The target is a DUF1127 domain-containing protein from Rhodobacterales, and the binder is a minibinder of 93 residues.

Target sequence: MAFLTQTQSKPSLLNILADKIDGLKKSYAQYRVYTRTVAELAELSNRDLSDLGIGRGQIRAIAHEAAYGA

Starting binder sequence: SFRKKFSEKIIKELKKEFGKKFLEASVSSNIFWIKLDSGNILYFYLRLKKGNEIRVIKVARTKSGKYDVQISYFHKDDIEKILEAIKEFAKAQ

Co-folded model of the target and the binder:
């Protein structure tokens, strides 16, 4: 005798795969923010960066923080 | 210049939006900044590119030294969209 269990959802293979895909989408979006931020800040003159309160050596650290948070 | 007049208009609107939370501001050639009562400083760099497009770089710096940076492009005639984007960025800080 088989009874259909189990109402409590279990992680299906599809749910696990969907969660991984969502994580990849988020990571790609963050990476795009990072690379765009680096590129646009790197274009600026040293004077413009200084006026923004940014040292040229800080660009990648600042872009990483902007893209990924603290 | 266009950038300076536009920046002064935006600062005026931000003063209205934030009221007492708006502490001070200053304008230089391509950049203006505002200081909020949280201690956060917001910098905005607006540059006209290729005739019809304005690049808007928005920078927030907290008292602890953390940064948030957003970069957007708008058509130069989309002044209200630029203002709204700056207001939304500032409200999130």
């Amino acid at each position: 005798m088989a009874f259909l269990t189990q109402t409590q959802s279990k992680p299906s293979l599809l749910n696990i795969l969907a969660d991984k895909i969502d994580g990849l989408k988020k990571s790609y979006a963050q990476y795009r923010v990072y690379t765009r931020t680096v590129a646009e800040l790197a274009e600026l003159s040293n004077r413009d960066l200084s006026d923004l309160g940014i040292g040229r050596g800080q660009i990648r650290a600042i872009a990483h923080e902007a893209a990924y948070g603290a | 210049s266009f950038r300076k007049k536009f920046s002064e208009k935006i600062i005026k609107e931000l003063k209205k939006e934030f009221g007492k939370k708006f502490l001070e501001a200053s304008v230089s050639s391509n950049i203006f900044w505002i200081k909020l009562d949280s201690g956060n400083i917001l910098y905005f760099y607006l540059r006209l590119k290729k005739g019809n497009e304005i690049r808007v770089i928005k920078v927030a710096r907290t008292k602890s030294g953390k940064y948030d940076v957003q970069i957007s492009y708008f058509h130069k005639d989309d002044i209200e969209k630029i203002l709204e984007a700056i207001k939304e960025f500032a409200k999130a800080q």

Everything said here about structure or binding comes from computed models of the complex and how favorable their interfaces look, not from laboratory measurement.

## Round 1: S28R + I71Y

We begin with two edits to the starting binder, which is our first parent sequence. S28 sits in a loop and only grazes the target's D51. I71, on strand 5, packs against the target's E40 and also makes a hydrogen bond to R36 through its own backbone. Does S28R + I71Y bring about stronger binding than that of the parent sequence?

No; binding is predicted to weaken. The model does not place either new side chain reliably enough for us to read its contacts. What can we conclude about each edit? Very little: they arrive together, and nothing here separates the arginine in the loop from the tyrosine on the strand. The starting binder remains the parent.

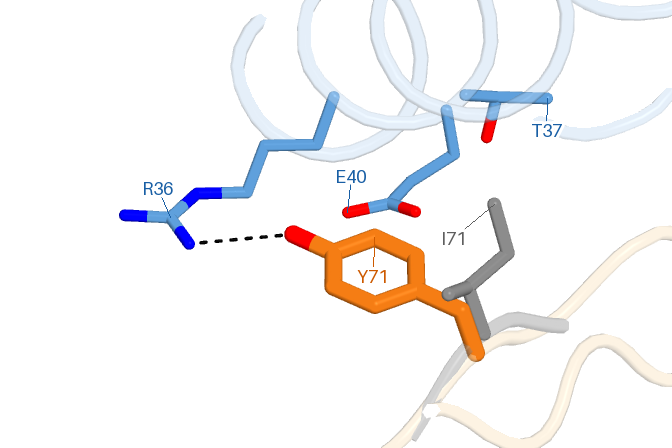
I71Y in close-up, with the old side chain in gray, the new one in orange and the target's R36, T37 and E40 in blue. The close-ups each come from a single predicted structure, whose polar contacts are dashed; only those that persist from model to model count as bonds in the text.

## Round 2: Y43R

Now look at strand 3, where the binder's Y43 lies against the target's L52. Arginine swaps the aromatic ring for a long, flexible chain with a positive charge at its end. Is binding to the target diminished in the Y43R variant?

No; it is predicted to be greatly enhanced. R43 still packs on L52, and its side chain now also hydrogen-bonds to the backbone of D51. Elsewhere, V59 gains contact with L52, V69 with I62 and Y73 with R36, while R47 loses its salt bridge with D48. Why might arginine suit this spot? Probably because its chain can cover L52 while its positive charge sits close to acidic D51. Y43R is carried forward in the new parent sequence.

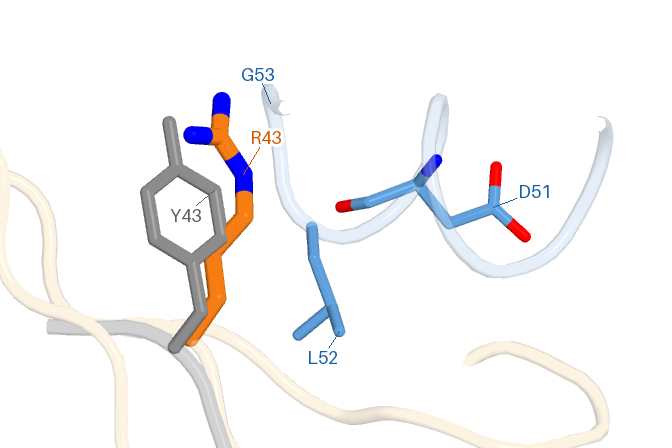
Y43R in close-up, beside the target's D51, L52 and G53.

## Round 3: D37K

What happens when we reverse a charge away from the contact surface? D37 is in a binder loop and has no lasting contact with the target. Could D37K weaken the interaction with the target?

Unlikely; predicted binding should stay similar. K37 finds no lasting contact either. The likely reason is simple: a side chain that does not meet the target has little direct say in binding, even when its charge flips. The parent sequence stays as it was.

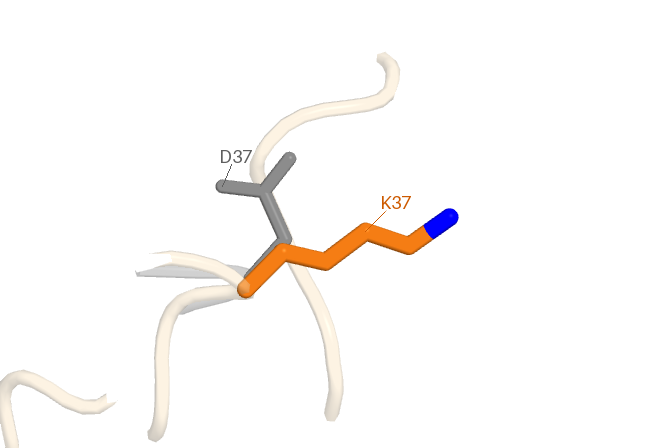
D37K in close-up, with no target residue near enough to be drawn.

## Round 4: R43S + V69Q

Here we return to position 43 and add a second edit on strand 5. In the parent sequence, R43 packs on L52 and hydrogen-bonds to the backbone of D51, while V69 packs on the target's T37 and I62. Serine is short and uncharged; glutamine is longer than valine and polar. Does R43S + V69Q bring about stronger binding than that of the parent sequence?

No; binding is predicted to weaken by a large margin. Neither new side chain has a dependable position in the model, so we cannot list replacement contacts. Serine gives up arginine's reach and charge, and glutamine puts a polar group where a greasy one sat. Either change could plausibly hurt, but the pair does not tell us how to share the blame. The parent sequence keeps R43 and V69.

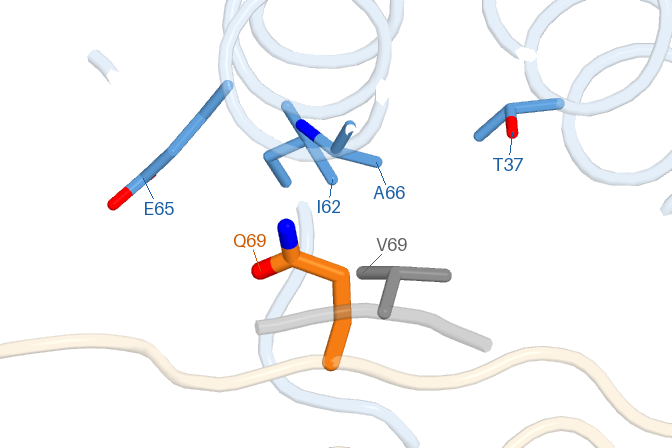
V69Q in close-up, with the target's T37, I62, E65 and A66.

## Round 5: I57H

On strand 4, the binder's I57 packs against the target's L44, one greasy side chain on another. Histidine has a ring of useful size, but a polar one. Is binding to the target diminished in the I57H variant?

Yes, it is predicted to be diminished. Yet H57 still packs on L44, and nearby R47 even picks up a salt bridge with E43 and contact with L44. So does a longer contact list mean a better interface? Evidently not. A reasonable inference is that a polar ring is a poorer partner for leucine than isoleucine is. The parent sequence keeps I57.

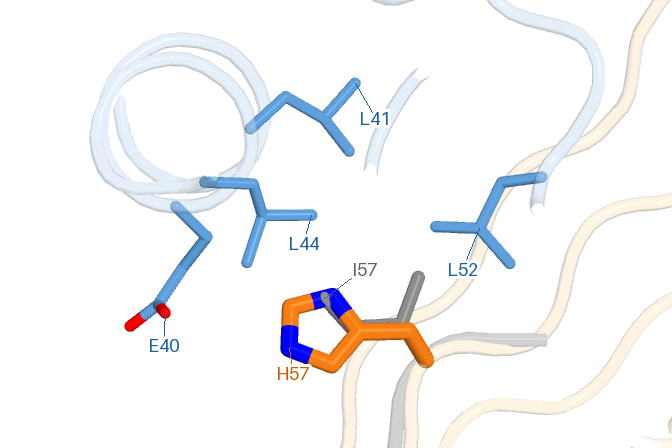
I57H in close-up, facing the target's E40, L41, L44 and L52.

## Round 6: S72N

S72 is on strand 5, between two residues that do meet the target, but it has no lasting contact of its own. Asparagine is somewhat larger and still polar. Could S72N weaken the interaction with the target?

Unlikely; the prediction is that it should stay similar. N72 makes no lasting contact. Two neighboring contacts do disappear, V69 with I62 and Y73 with R36, and the contacts alone do not explain why that costs so little. The parent sequence is unchanged.

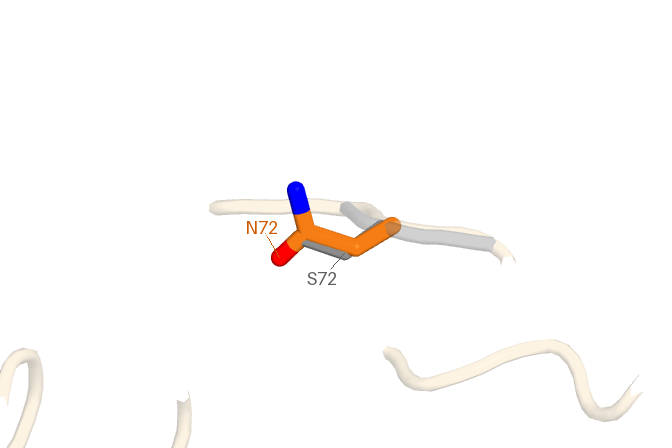
S72N in close-up, with no target residue near enough to be drawn.

## Round 7: Y45H

Back on strand 3, the binder's Y45 spreads over the target's L44, D48 and L52. Histidine is smaller, so we might expect it to cover less. Does Y45H bring about stronger binding than that of the parent sequence?

Yes, stronger binding is predicted. H45 itself keeps only L52 in this model. The gains lie around it: R47 forms salt bridges with both E43 and D48, and the backbone of Y67 hydrogen-bonds to E65. Perhaps the smaller ring leaves R47 freer to pair with those acids, though that is an inference. Y45H joins Y43R in the new parent sequence.

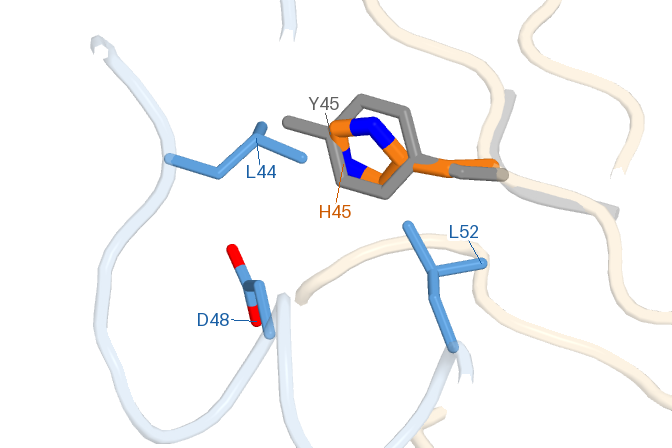
Y45H in close-up, with the target's L44, D48 and L52.

## Round 8: R43E

What if we keep a long side chain at position 43 but reverse its charge? R43 now packs on the target's L52 and G53. Is binding to the target diminished in the R43E variant?

Yes, predicted binding is diminished, and greatly. E43 still packs on L52 but no longer on G53, while H45 gains a hydrogen bond to D48. Since contact with L52 survives, charge is the natural suspect: a negative side chain is poorly suited to a place beside acidic D51. The parent sequence keeps R43.

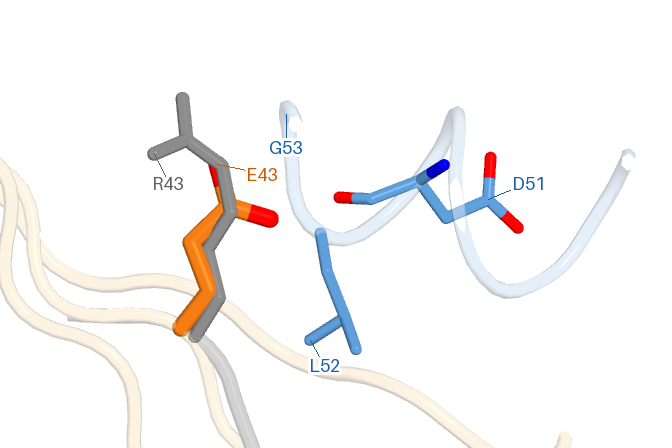
R43E in close-up, beside the target's D51, L52 and G53.

## Round 9: I57T + V59F

Two edits now fall on strand 4. I57 packs on the target's L41 and L44, and V59 packs on I54. Threonine is smaller and more polar than isoleucine; phenylalanine is much bulkier than valine. Could I57T + V59F weaken the interaction with the target?

Yes, the prediction is that it likely weakens it severely. Neither replacement is placed with enough certainty to describe what it touches. Losing greasy surface at 57 and adding bulk at 59 are both plausible faults, but this round cannot separate them. The parent sequence stands.

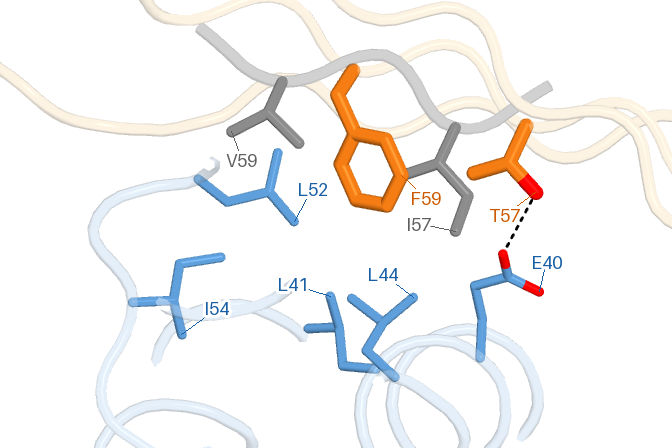
I57T and V59F in close-up, with the target's E40, L41, L44, L52 and I54.

## Round 10: V59S

Can we learn more by changing position 59 alone? V59 packs on the target's I54, and serine is smaller and polar. Does V59S bring about stronger binding than that of the parent sequence?

No; binding is predicted to weaken. The side chain of S59 hydrogen-bonds to the backbone of L52, and N30, H45 and I57 all gain contacts, but V59's packing on I54 is gone, as is the backbone hydrogen bond from Y67 to E65. The likely lesson is that a new hydrogen bond does not repay the lost greasy contact. The parent sequence keeps V59.

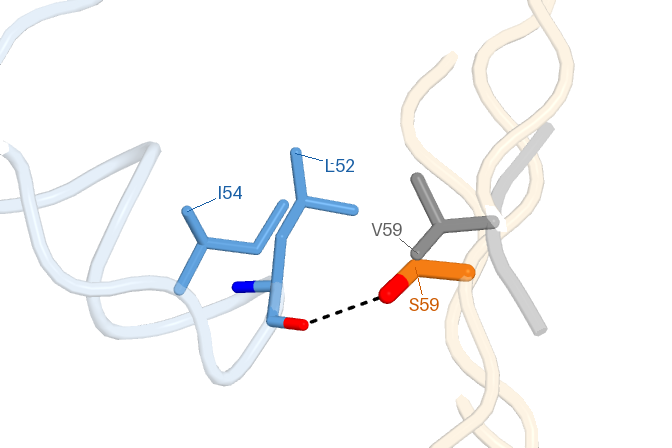
V59S in close-up, with the target's L52 and I54.

## Round 11: I31Y + R55K

On strand 2, I31 packs on the target's D48 and D51. On strand 4, R55 forms salt bridges with E40 and E43. Tyrosine adds a large ring with a polar group, while lysine preserves arginine's positive charge. Is binding to the target diminished in the I31Y + R55K variant?

Yes, it is predicted to be diminished. K55 keeps both salt bridges. Y31 still packs on D51, losing D48 but gaining a side-chain hydrogen bond to the backbone of D51. Elsewhere, R47 loses its salt bridge with E43. These contacts do not clearly explain the decline, and the two edits cannot be judged apart. The parent sequence is unchanged.

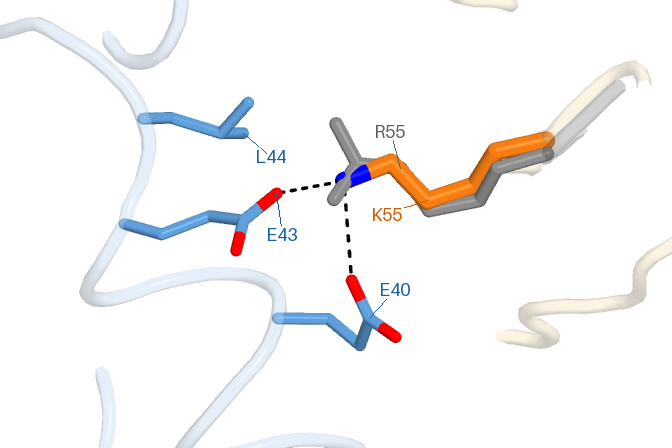
R55K in close-up, with the target's E40, E43 and L44.

## Round 12: A25V + I82V

A25, on strand 1, just reaches the target's D51. I82, on helix 2, has no lasting contact with the target. Could A25V + I82V weaken the interaction with the target?

Unlikely; the prediction is that it should strengthen it. V25 now packs properly on D51, while V82 remains out of contact. K49 gains a salt bridge with E40, although R47 loses its own with D48. The extra size of valine at 25 may help fill the contact, but I82V came along with it, so the credit stays shared. Both edits enter the new parent sequence.

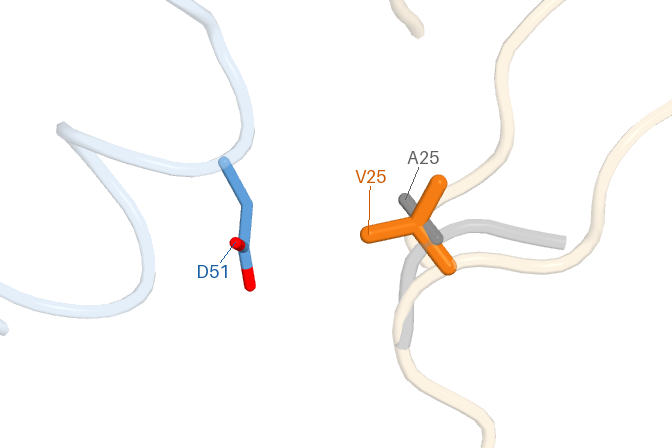
A25V in close-up, beside the target's D51.

## Round 13: I57F + I71T

Here are two greasy positions again. I57 packs on the target's L41, and I71 packs on T37 and E40. One edit brings a larger, aromatic side chain, the other a smaller, more polar one. Does I57F + I71T bring about stronger binding than that of the parent sequence?

No; binding is predicted to weaken by a large margin. F57 keeps L41 and adds L52, whereas T71 loses T37 and only just reaches E40. That makes the lost greasy surface at 71 a plausible contributor, but no variant isolates it from the bulk added at 57. The parent sequence keeps both isoleucines.

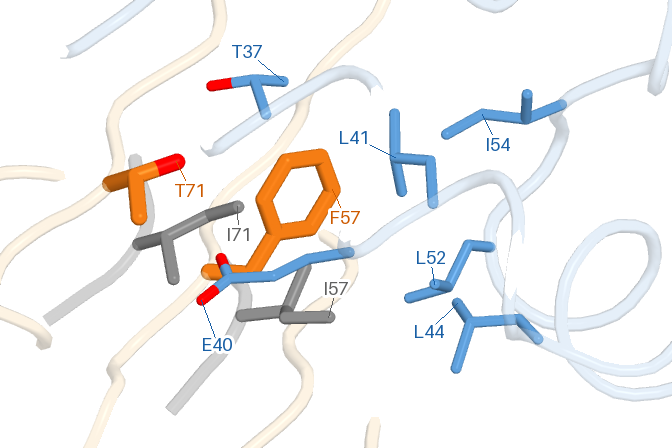
I57F and I71T in close-up, with the target's T37, E40, L41, L44, L52 and I54.

## Round 14: K49I + K66R

K49, on strand 3, forms salt bridges with the target's E40 and E43. K66, on strand 5, lightly touches E65 and A70. Isoleucine removes a charge; arginine retains one. Is binding to the target diminished in the K49I + K66R variant?

No, it is predicted to be undiminished. I49 has no lasting contact, so both salt bridges are lost, while R66 packs more firmly on E65. Perhaps one edit offsets the other, or perhaps neither matters much; the pair cannot tell us which. The parent sequence stays.

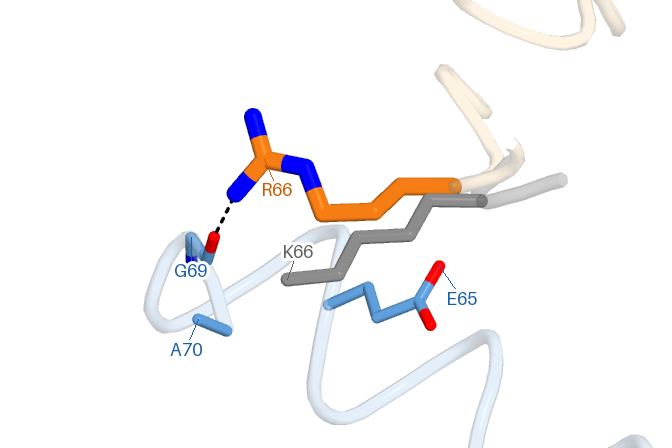
K66R in close-up, with the target's E65, G69 and A70.

## Round 15: V69D

V69, on strand 5, packs on the target's I62. Aspartate is of similar size but carries a negative charge. Could V69D weaken the interaction with the target?

Yes, it likely weakens it severely, according to the prediction. The modelled binder settles in a different arrangement on the target, and D69 has no lasting contact there. A charged group is a poor match for greasy I62, which may be why the original arrangement is not kept. The parent sequence keeps V69.

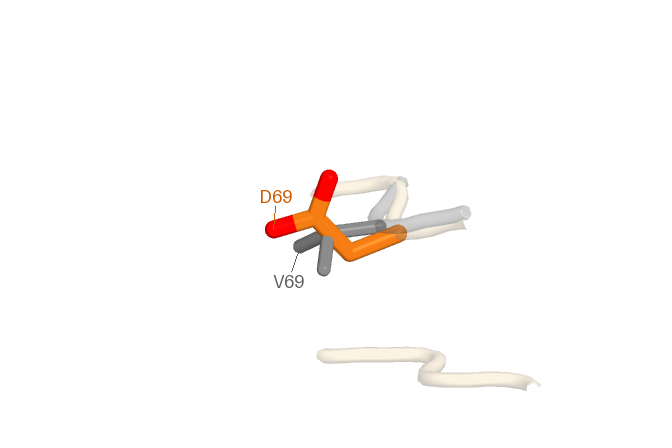
V69D in close-up, the old binder laid onto the new arrangement, with no target residue near enough to be drawn.

## Round 16: Y73R

At strand 5, Y73 packs on the target's R36 and E40 and hydrogen-bonds to both. Arginine could pair with the acid, but what about the other arginine? Does Y73R bring about stronger binding than that of the parent sequence?

No; predicted binding matches that of the parent. R73 forms a salt bridge with E40 but also sits near R36, which carries the same charge. Attraction on one side and repulsion on the other may roughly cancel. Y73 stays in the parent sequence.

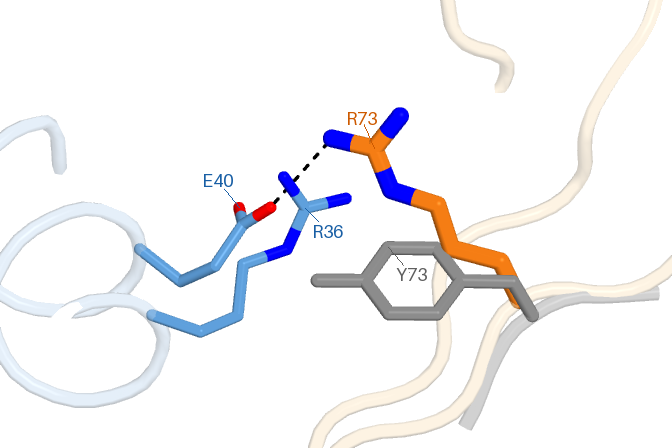
Y73R in close-up, between the target's R36 and E40.

## Round 17: R43E + V69R

Finally, we combine a charge reversal at 43 with a positive charge at 69. R43 packs on the target's L52 and G53, and V69 on I62. Is binding to the target diminished in the R43E + V69R variant?

Yes, predicted binding is greatly diminished. The model settles on no trustworthy position for either new side chain. R43E alone already brought a large predicted loss, so it could account for much of this one; what V69R adds remains unknown. The parent sequence is not replaced.

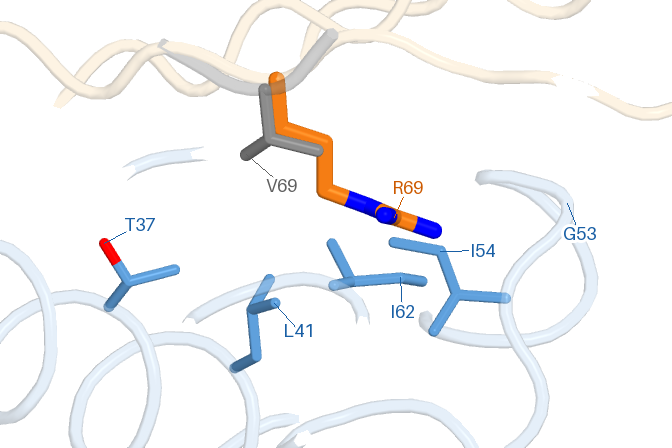
V69R in close-up, laid onto the parent's arrangement, with the target's T37, L41, G53, I54 and I62.

## What this target wants from a binder

The best design overall is the parent sequence that emerged from round 12, carrying Y43R + Y45H + A25V + I82V. Its predicted binding is far stronger than the starting binder's.

Final binder sequence: SFRKKFSEKIIKELKKEFGKKFLEVSVSSNIFWIKLDSGNILRFHLRLKKGNEIRVIKVARTKSGKYDVQISYFHKDDIEKVLEAIKEFAKAQ

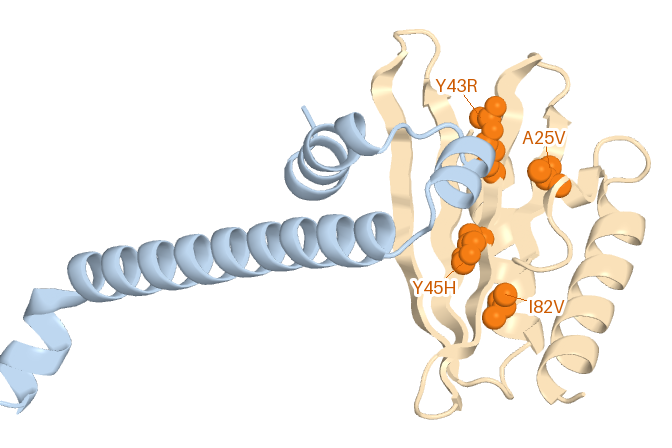
The whole final complex, with the target in pale blue, the binder in pale orange and the side chains that differ from the start as orange spheres.

So what do the predictions favor? At position 43, a long, positively charged side chain that covers L52 beside D51. Tyrosine is predicted to do less well there and glutamate much worse; serine also fails, though only alongside another edit. At 45, histidine is favored over tyrosine. At 25, valine looks promising, with the credit shared.

Positions 57, 59 and 69 favor greasy side chains of moderate size, facing L41, I54 and I62. Polar histidine at 57, serine at 59 and charged aspartate at 69 each lose predicted binding on their own. Isoleucine at 71 also looks worth keeping, but both edits there came with partners.

Around the target's acidic E40, E43 and D48, positive residues such as R47, K49 and R55 fit the charge pattern. Their individual worth is less certain: losing K49's salt bridges had no visible cost when K66R came too. At 73, tyrosine and arginine are predicted to serve about equally.

What should we avoid? Negative charge at 43 or 69, polar replacements at 57 and 59, and the habit of counting contacts as if each were worth the same.